# Designing an antibody against Holo-[acyl-carrier-protein] synthase, one step at a time

The target is Holo-[acyl-carrier-protein] synthase from Actinomycetes, an enzyme that attaches the phosphopantetheine arm to acyl carrier protein. The binder is an antibody Fv, made of a VH and a VL domain. Every structure and every binding outcome described here comes from computation; none has been measured. Residues are numbered sequentially along each chain, not by an antibody scheme.

Target sequence: MTVVGIGVDLVHVPSFADQLEQPGTTFATAFLPGERSDVRSRPSDSARHFAVRWAAKEAVVKAWSASLHGEPPVMDEQVHHLIEVVADAWGRPRIRLHGEVAKHLDGHALEVSLSHDGDYAIAYVVLSR

Starting design: VH: QVQLQQSDAELVKPGASVKISCKASGYNFLYTDMHWAKQKPEQGLEWIGYIDPLDGDTKYNEKFKGKATLTADKSSSTAYMQLNSLTSEDSAVYFCKRFSLKHWGQGTTLTVSS VL: DIQMTQSPASLSVSVGETVTITCRASENVYGELAWYQQKQGKSPQLLVYAASTLADGVPSRFSGSGSGTQYSLKINSLQSEDFGSYYCQHYVNQSYTFGGGTRLEIK

The predicted pose of the binder on its target:
Amino acid sequence: MTVVGIGVDLVHVPSFADQLEQPGTTFATAFLPGERSDVRSRPSDSARHFAVRWAAKEAVVKAWSASLHGEPPVMDEQVHHLIEVVADAWGRPRIRLHGEVAKHLDGHALEVSLSHDGDYAIAYVVLSR
Amino acid sequence: QVQLQQSDAELVKPGASVKISCKASGYNFLYTDMHWAKQKPEQGLEWIGYIDPLDGDTKYNEKFKGKATLTADKSSSTAYMQLNSLTSEDSAVYFCKRFSLKHWGQGTTLTVSS
Amino acid sequence: DIQMTQSPASLSVSVGETVTITCRASENVYGELAWYQQKQGKSPQLLVYAASTLADGVPSRFSGSGSGTQYSLKINSLQSEDFGSYYCQHYVNQSYTFGGGTRLEIK
């Protein structure tokens, strides 16, 4: 496997939480049922748990965009709901792809690492083929 | 400002059904789950269940399965709880509250009387 | 289901006294526990969440503590507005059980 893209995203958790709270926003639709269920399991930090998953979705998009350097974008629409963060029984994150994103990235592998400190959540993604 | 406005008090006969509403304003209704709780006069609180207003997913306290049915209307930002096969044991104040722990509706008093 | 045992059920005290109310969970709730105050005829009001985090606007005479299965709400220097009912609630594993409540009355 050869690395073809790297993505990183840093999210300011309080600002992200404010955006989720705004009436009429569609940010909540980015999170799949499994992700919402995972956040419900330990709800006192829900904003941070949503923020780190948002960071992961953004990092995947950045890694994919980086792999297309010198080429036009493949998709124009928002794709966050097609990029799922799943966790194993020990809380270790992985990326699951859906729909058109899964089709475009067929044959690729994604690795993700998540961290938080203070008011910030960060995701780091490696895209390989 | 977050506000949860519940429907008016109900007086109903045993065996009937009732549907209590909870209209949300001041926040993104789809962002967080809506919870329901029961409080009998001079007694403690019981958790009934929640609904995820985004996808309609629900979870119930086992005690209330078959008694309560939770629904949500995205377009009106309104959650509903239907209570079936009413008995005097269902006479209580019912609250909606959003997941964030802080915000509660004003309560809806249900009186089941023959 | 996680059971919550709250004690005492009622307490008669004077203004200025210090009160401790306790909740015991039947299993670990990992600090995912809230305390509420309820005045007669009103909705519950959040005092503490995450076991020890004071909600905005709550006076510093209130404090929460505990871990694992044992949690406490402490009220220092009671004021006349502190009389009412108090409830704990855990919110672990998509379950949201309340304690039985504590009625705090003026002596």

In the starting model, VH covers most of a helical surface on the target, while VL sits over a neighbouring loop. Charge matters at the centre: VH Asp33 and Asp52 form salt bridges with target Arg40, Asp52 also reaches target Arg36, and VH Arg98 pairs with target Glu21. Around them, VH Tyr31 lies against target Leu20, Glu21 and Phe50, VH Tyr50 against Arg40, and VH Leu54 against Thr29 and Arg36. VH Asn28 hydrogen-bonds near target Thr25. On the loop, VL Tyr91 and Glu32 meet target Pro43, Ser44 and Arg42. Each step below tests one or more swaps on the parent sequence, the best design so far.

1. What happens when VL takes Tyr91Ser + Asn93Leu? In the parent sequence, VL Tyr91 rests on target Pro43 and Ser44, and VL Asn93 only grazes target Ser41. The double swap is a poorer predicted binder, so the parent sequence stays as it is. The model does not place either new side chain with confidence, so no new contacts can be read. One plausible reason is that small serine offers Pro43 much less surface than tyrosine, though the pair is not separated.

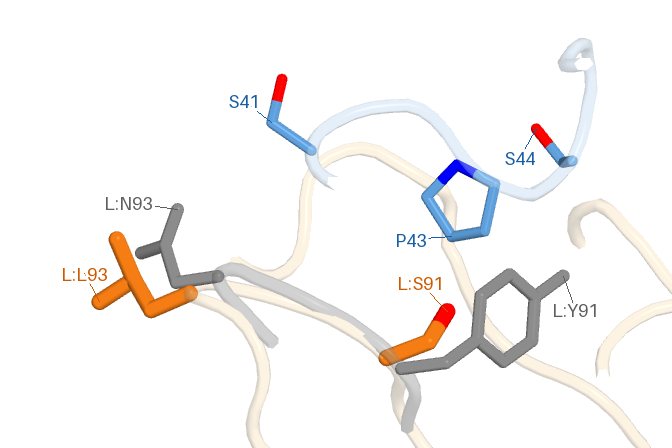
VL Tyr91Ser and Asn93Leu near target Ser41, Pro43 and Ser44, with the old side chains in gray, the new ones in orange and the target's residues in blue. Here and below, any dashes link polar atoms that lie close in one sampled model; the text follows the consensus of the predictions, so the two can differ.

2. Can a residue with no lasting target contact matter? VH Leu101Tyr changes such a position, in CDR-H3. The swap is a better predicted binder, and tyrosine 101 joins the parent sequence. Yet the new side chain has no lasting target contact either, so the contacts don't explain the gain.

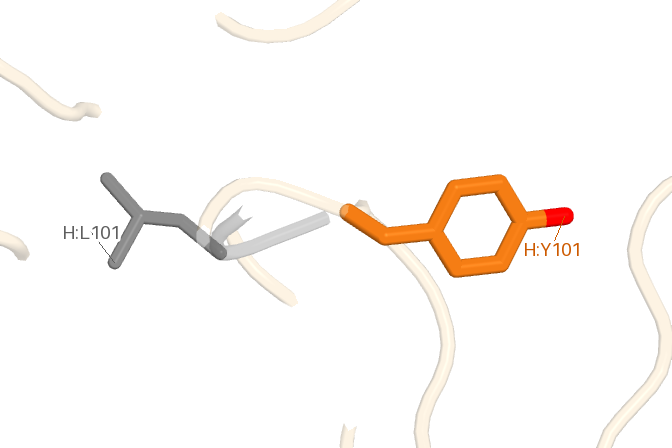
VH Leu101Tyr, with no target residue close enough to be drawn.

3. How does the interface respond to four swaps at once, VH Tyr31Val + Ser100Pro and VL Tyr91Met + Asn93Gly? Before them, VH Tyr31 lies on target Leu20, Glu21 and Phe50, VH Ser100 has no lasting contact, VL Tyr91 touches Pro43 and hydrogen-bonds to Ser44, and VL Asn93 makes a backbone-to-backbone hydrogen bond with Ser41. The modelled interaction gets much stronger, and all four are carried forward. Val31 keeps Leu20 and its backbone hydrogen-bonds to Arg36; Pro100 and Met91 both rest on Pro43, where VH Tyr101 now joins them. Gly93 makes no lasting contact, and several VL contacts elsewhere disappear. Closer nonpolar cover of Pro43 may contribute, but no single swap can take the credit.

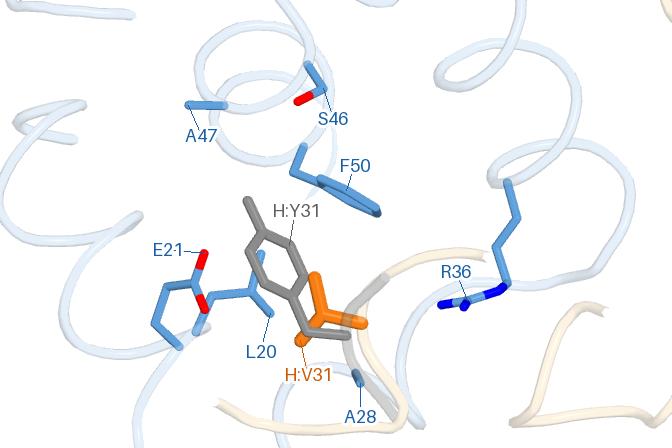
VH Tyr31Val beside target Leu20, Glu21, Ala28, Arg36 and Phe50.

4. Does the VH surface tolerate Tyr27Ala + Leu30Tyr + Tyr50His + Leu54Phe? In the parent sequence, Tyr27 brushes target Glu21 and Pro23, the backbone of Leu30 hydrogen-bonds to Arg36, Tyr50 covers Arg40, and Leu54 sits on Thr29 and Arg36. Together the swaps are expected to hurt binding badly, and none is kept. The model cannot settle on a position for any of the four, so the contacts leave the cause open.

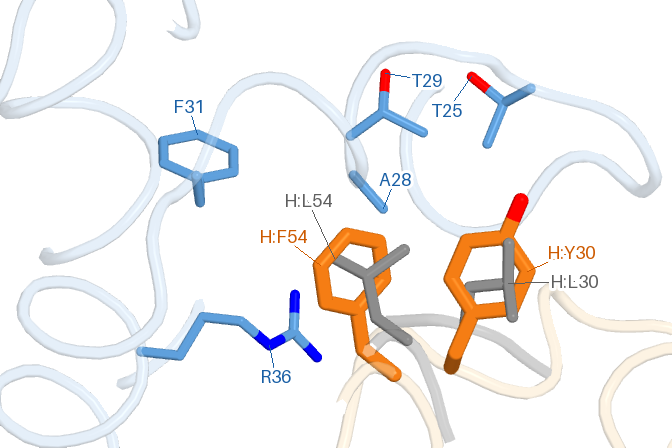
VH Leu54Phe and Leu30Tyr near target Ala28, Thr29, Phe31 and Arg36.

5. How much depends on the aromatic ring at VH position 50? Tyr50Leu tests it alone, replacing a side chain that lies against target Arg40. The result is a far poorer predicted binder, and tyrosine stays. Leu50 has no lasting contact with the target. The likely reason is that leucine lacks the aromatic, polar character with which tyrosine meets a charged arginine.

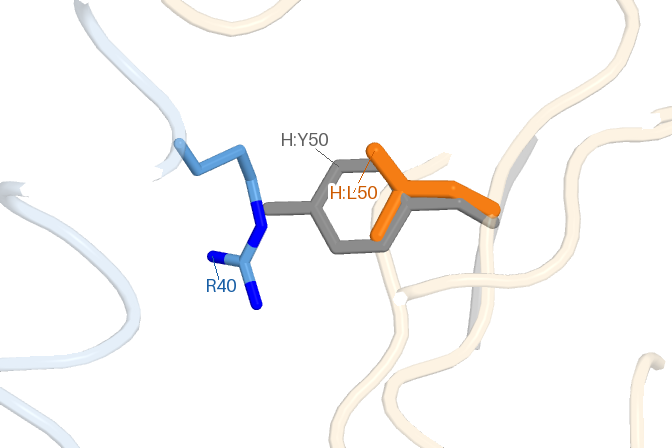
VH Tyr50Leu beside target Arg40.

6. What if position 50 carries a positive charge, in VH Tyr50Lys + VL Tyr96Phe? Tyr50 still covers target Arg40 in the parent sequence, and VL Tyr96 just reaches the same arginine. The modelled interaction gets weaker, so both swaps are dropped. Neither new side chain holds a lasting contact. VH Asp55 gains a salt bridge with target Arg36, but the backbone bond from VH Leu30 to that arginine is lost. Lysine and Arg40 carry like charges, which probably works against the pairing, though Tyr96Phe could also play a part.

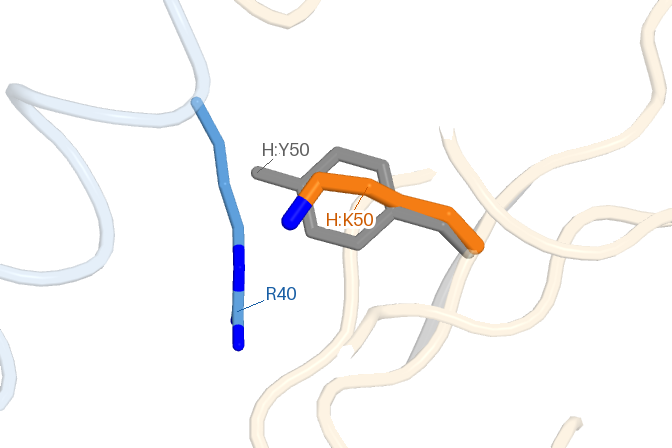
VH Tyr50Lys beside target Arg40.

7. Can more polar side chains serve this area, with VH Tyr50His + Leu54Asn + Asp55Glu and VL Tyr96Glu? Here VH Tyr50 sits on target Arg40, VH Leu54 on Thr29 and Arg36, while VH Asp55 grazes Pro33 and VL Tyr96 grazes Arg40. The combination is a much poorer predicted binder, and the parent sequence is unchanged. His50 keeps only a slight touch on Arg40, Asn54 keeps Arg36 but loses Thr29, and Glu55 gains Pro33; VL Glu96 makes no lasting contact. The thinner cover over Arg40 and Thr29 may explain the drop, but the swaps are not isolated.

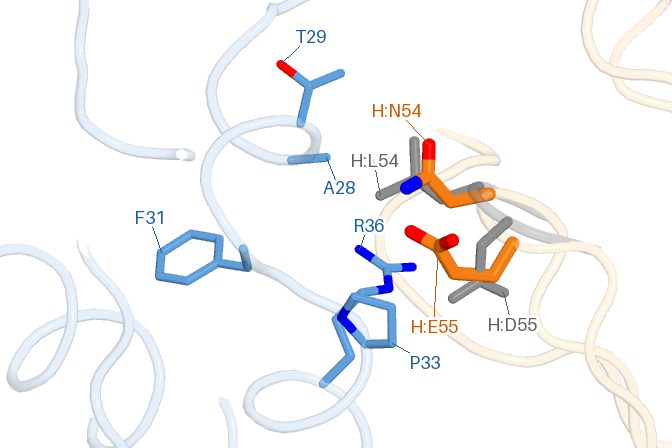
VH Leu54Asn and Asp55Glu near target Ala28, Thr29, Pro33 and Arg36.

8. Would a larger aromatic side chain suit VH position 54? Leu54Tyr is tested alone, where leucine lies on target Thr29 and Arg36. It is expected to hurt binding severely, so leucine remains. Tyr54 still touches both of those residues, while VH Asn28 exchanges its hydrogen bond to Thr25 for simple contact. The listed contacts hardly account for so large a loss; tyrosine's extra bulk may be a poor fit here.

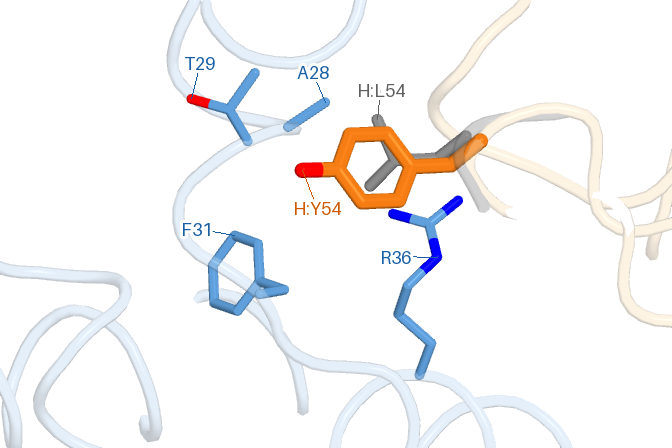
VH Leu54Tyr near target Ala28, Thr29, Phe31 and Arg36.

9. What do the two newer CDR-H3 residues contribute, when VH takes Pro100Thr + Tyr101Leu? In the parent sequence, Pro100 rests on target Pro43, and Tyr101 on Pro43 and Ser44. With both replaced, the design is a far poorer predicted binder, and proline and tyrosine stay. Thr100 merely skims target Ser46, and Leu101 has no lasting contact. Losing both contacts with Pro43 is the likely reason, although the pair cannot be divided.

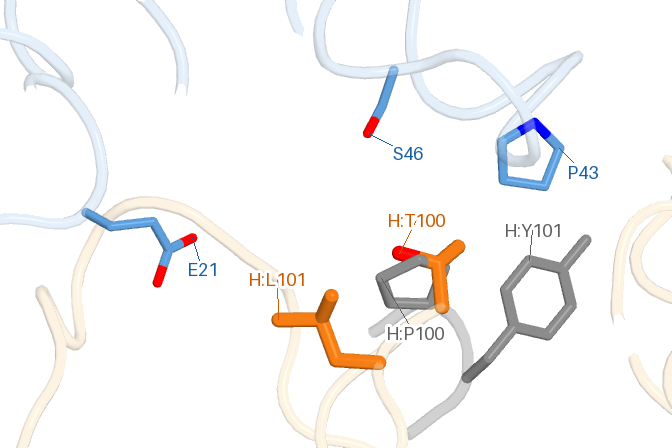
VH Tyr101Leu and Pro100Thr near target Glu21, Pro43 and Ser46.

10. Can an added hydroxyl in CDR-H3 pay for a missing side chain in CDR-H2? VH Leu54Gly + Phe99Tyr poses that question, with Leu54 on target Thr29 and Arg36, and Phe99 on Arg40 and Pro43. The modelled interaction weakens drastically, and neither swap is kept. Tyr99 preserves its old contacts and adds a hydrogen bond to the backbone of Arg40, but Gly54 scarcely meets Arg36. Since glycine has no side chain to cover the target, that loss may dominate; Phe99Tyr is never tested alone.

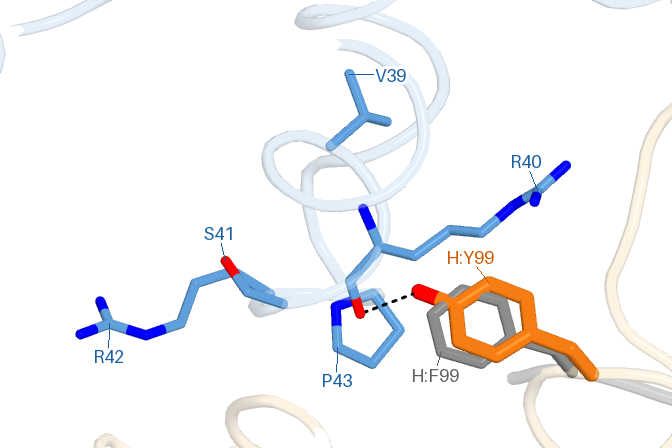
VH Phe99Tyr near target Val39, Arg40, Ser41, Arg42 and Pro43.

11. Is another small polar residue equivalent at VH position 28? Asn28Thr replaces an asparagine that bonds with target Glu21 backbone to backbone, rests on that residue, and hydrogen-bonds to both the side chain and the backbone of Thr25. This single swap is a far poorer predicted binder, so asparagine stays. Thr28 keeps the backbone pairing and finds the backbones of Leu20 and Gln22, but only lies against Thr25. Asparagine's amide probably suits Thr25 better than threonine's hydroxyl. VH Leu54 also loses Thr29.

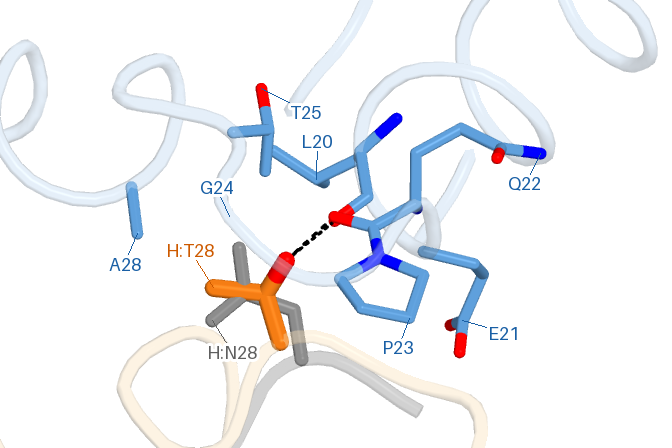
VH Asn28Thr near target Leu20, Glu21, Gln22 and Thr25.

12. How do four scattered swaps combine, VH Asn28Ser + Leu54Phe + Pro100Lys and VL Gln94Leu? They replace Asn28's bonds around target Glu21 and Thr25, Leu54's cover of Thr29 and Arg36, Pro100's contact with Pro43, and a light touch from VL Gln94 on Ser37. The outcome is a much poorer predicted binder, and the parent sequence stands. No new side chain is placed confidently, so the contacts cannot show which swap does the damage.

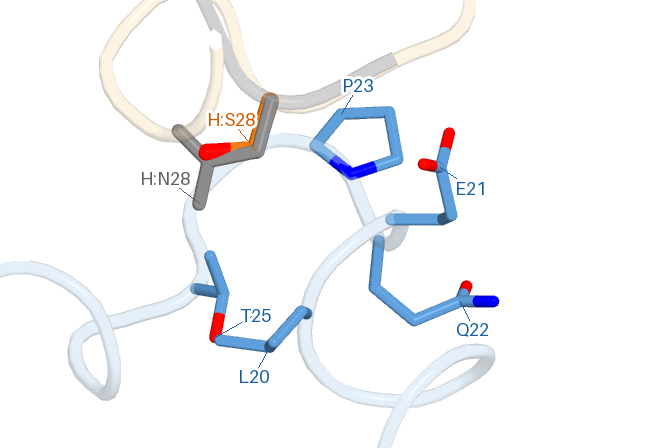
VH Asn28Ser near target Leu20, Glu21, Gln22, Pro23 and Thr25.

13. Is there room for larger side chains at two threonines, with VH Thr32Tyr + Thr58Ile? Thr32 only grazes target Arg36, and Thr58 has no lasting contact. The pair is a better predicted binder, and both swaps enter the parent sequence. Tyr32 now lies against target Glu21 and hydrogen-bonds to it, whereas Ile58 still touches nothing lastingly. Elsewhere, VH Asp57 gains a salt bridge with Arg40 and VH Phe99 reaches Ser46. Tyr32's new contact is a reasonable explanation, but Ile58 may also help.

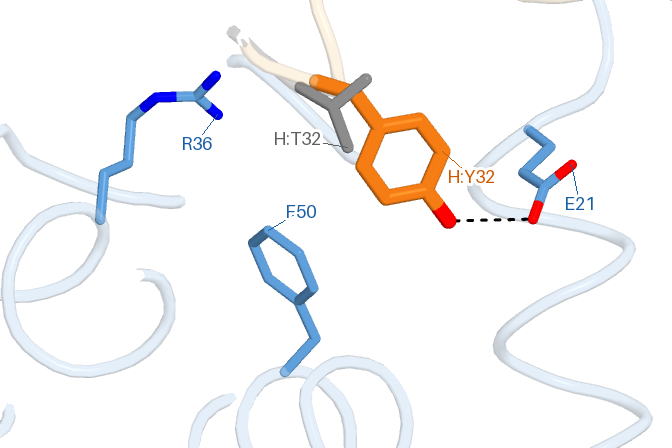
VH Thr32Tyr near target Glu21, Arg36 and Phe50.

14. Can the improved VH accept Val31Pro + Tyr50Trp + Asp55Gly + Tyr101Val? Val31 touches target Leu20 and its backbone bonds to Arg36; Tyr50 covers and hydrogen-bonds to Arg40; Asp55 rests on Pro33, and Tyr101 on Pro43 and Ser44. Binding is predicted to be far weaker, and all four swaps are rejected. Pro31 holds Leu20 and adds Ala28 but loses the bond to Arg36. Trp50 still covers Arg40 without the hydrogen bond, while Gly55 and Val101 have no lasting contact. The combined loss of polar bonds and surface contact is the likely cause.

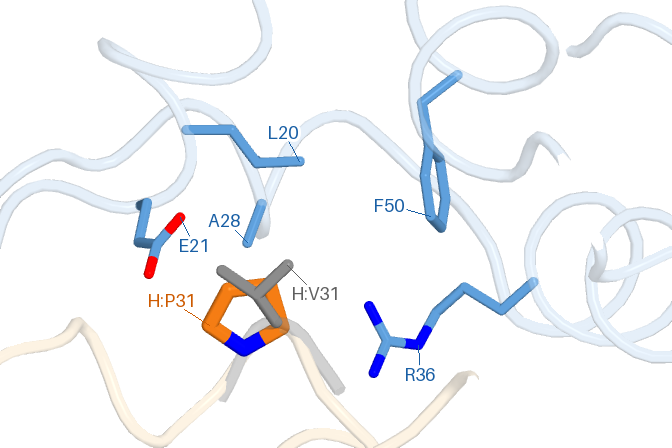
VH Val31Pro near target Leu20, Glu21, Ala28, Arg36 and Phe50.

The best design overall is the parent sequence carrying VH Tyr31Val, Thr32Tyr, Thr58Ile, Ser100Pro and Leu101Tyr, with VL Tyr91Met and Asn93Gly. It is a far better predicted binder than the starting design, and its modelled interface is confident.

Final design: VH: QVQLQQSDAELVKPGASVKISCKASGYNFLVYDMHWAKQKPEQGLEWIGYIDPLDGDIKYNEKFKGKATLTADKSSSTAYMQLNSLTSEDSAVYFCKRFPYKHWGQGTTLTVSS VL: DIQMTQSPASLSVSVGETVTITCRASENVYGELAWYQQKQGKSPQLLVYAASTLADGVPSRFSGSGSGTQYSLKINSLQSEDFGSYYCQHMVGQSYTFGGGTRLEIK

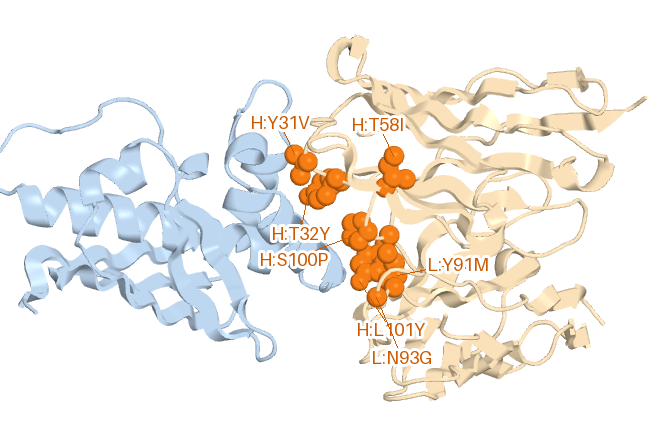
The whole final complex, with the target in pale blue, the binder in pale orange and the side chains that differ from the start as orange spheres.

What does this target want from a binder? The predictions favor acidic residues facing its arginines: VH Asp33, Asp52 and Asp57 pair with Arg40, and Asp52 also with Arg36. VH Arg98 answers Glu21. These charged pairs persist in the final model, though Asp33, Asp52 and Arg98 are never swapped. At VH position 50, tyrosine is favored over Arg40; leucine fails alone, and lysine, histidine and tryptophan fail in company. Position 54 favors leucine: tyrosine fails alone, and every combination replacing leucine loses too. Position 28 favors asparagine, with threonine failing alone. Around Pro43, the best model uses nonpolar or aromatic surface from VH Phe99, Pro100 and Tyr101 and VL Met91, while Val31 and Tyr32 serve the Leu20 and Glu21 side. Those preferences are less certain, because most of the evidence comes from combined swaps. The predictions advise against a positive charge facing Arg40, thinning the cover at Pro43, or assuming that a retained contact means retained binding.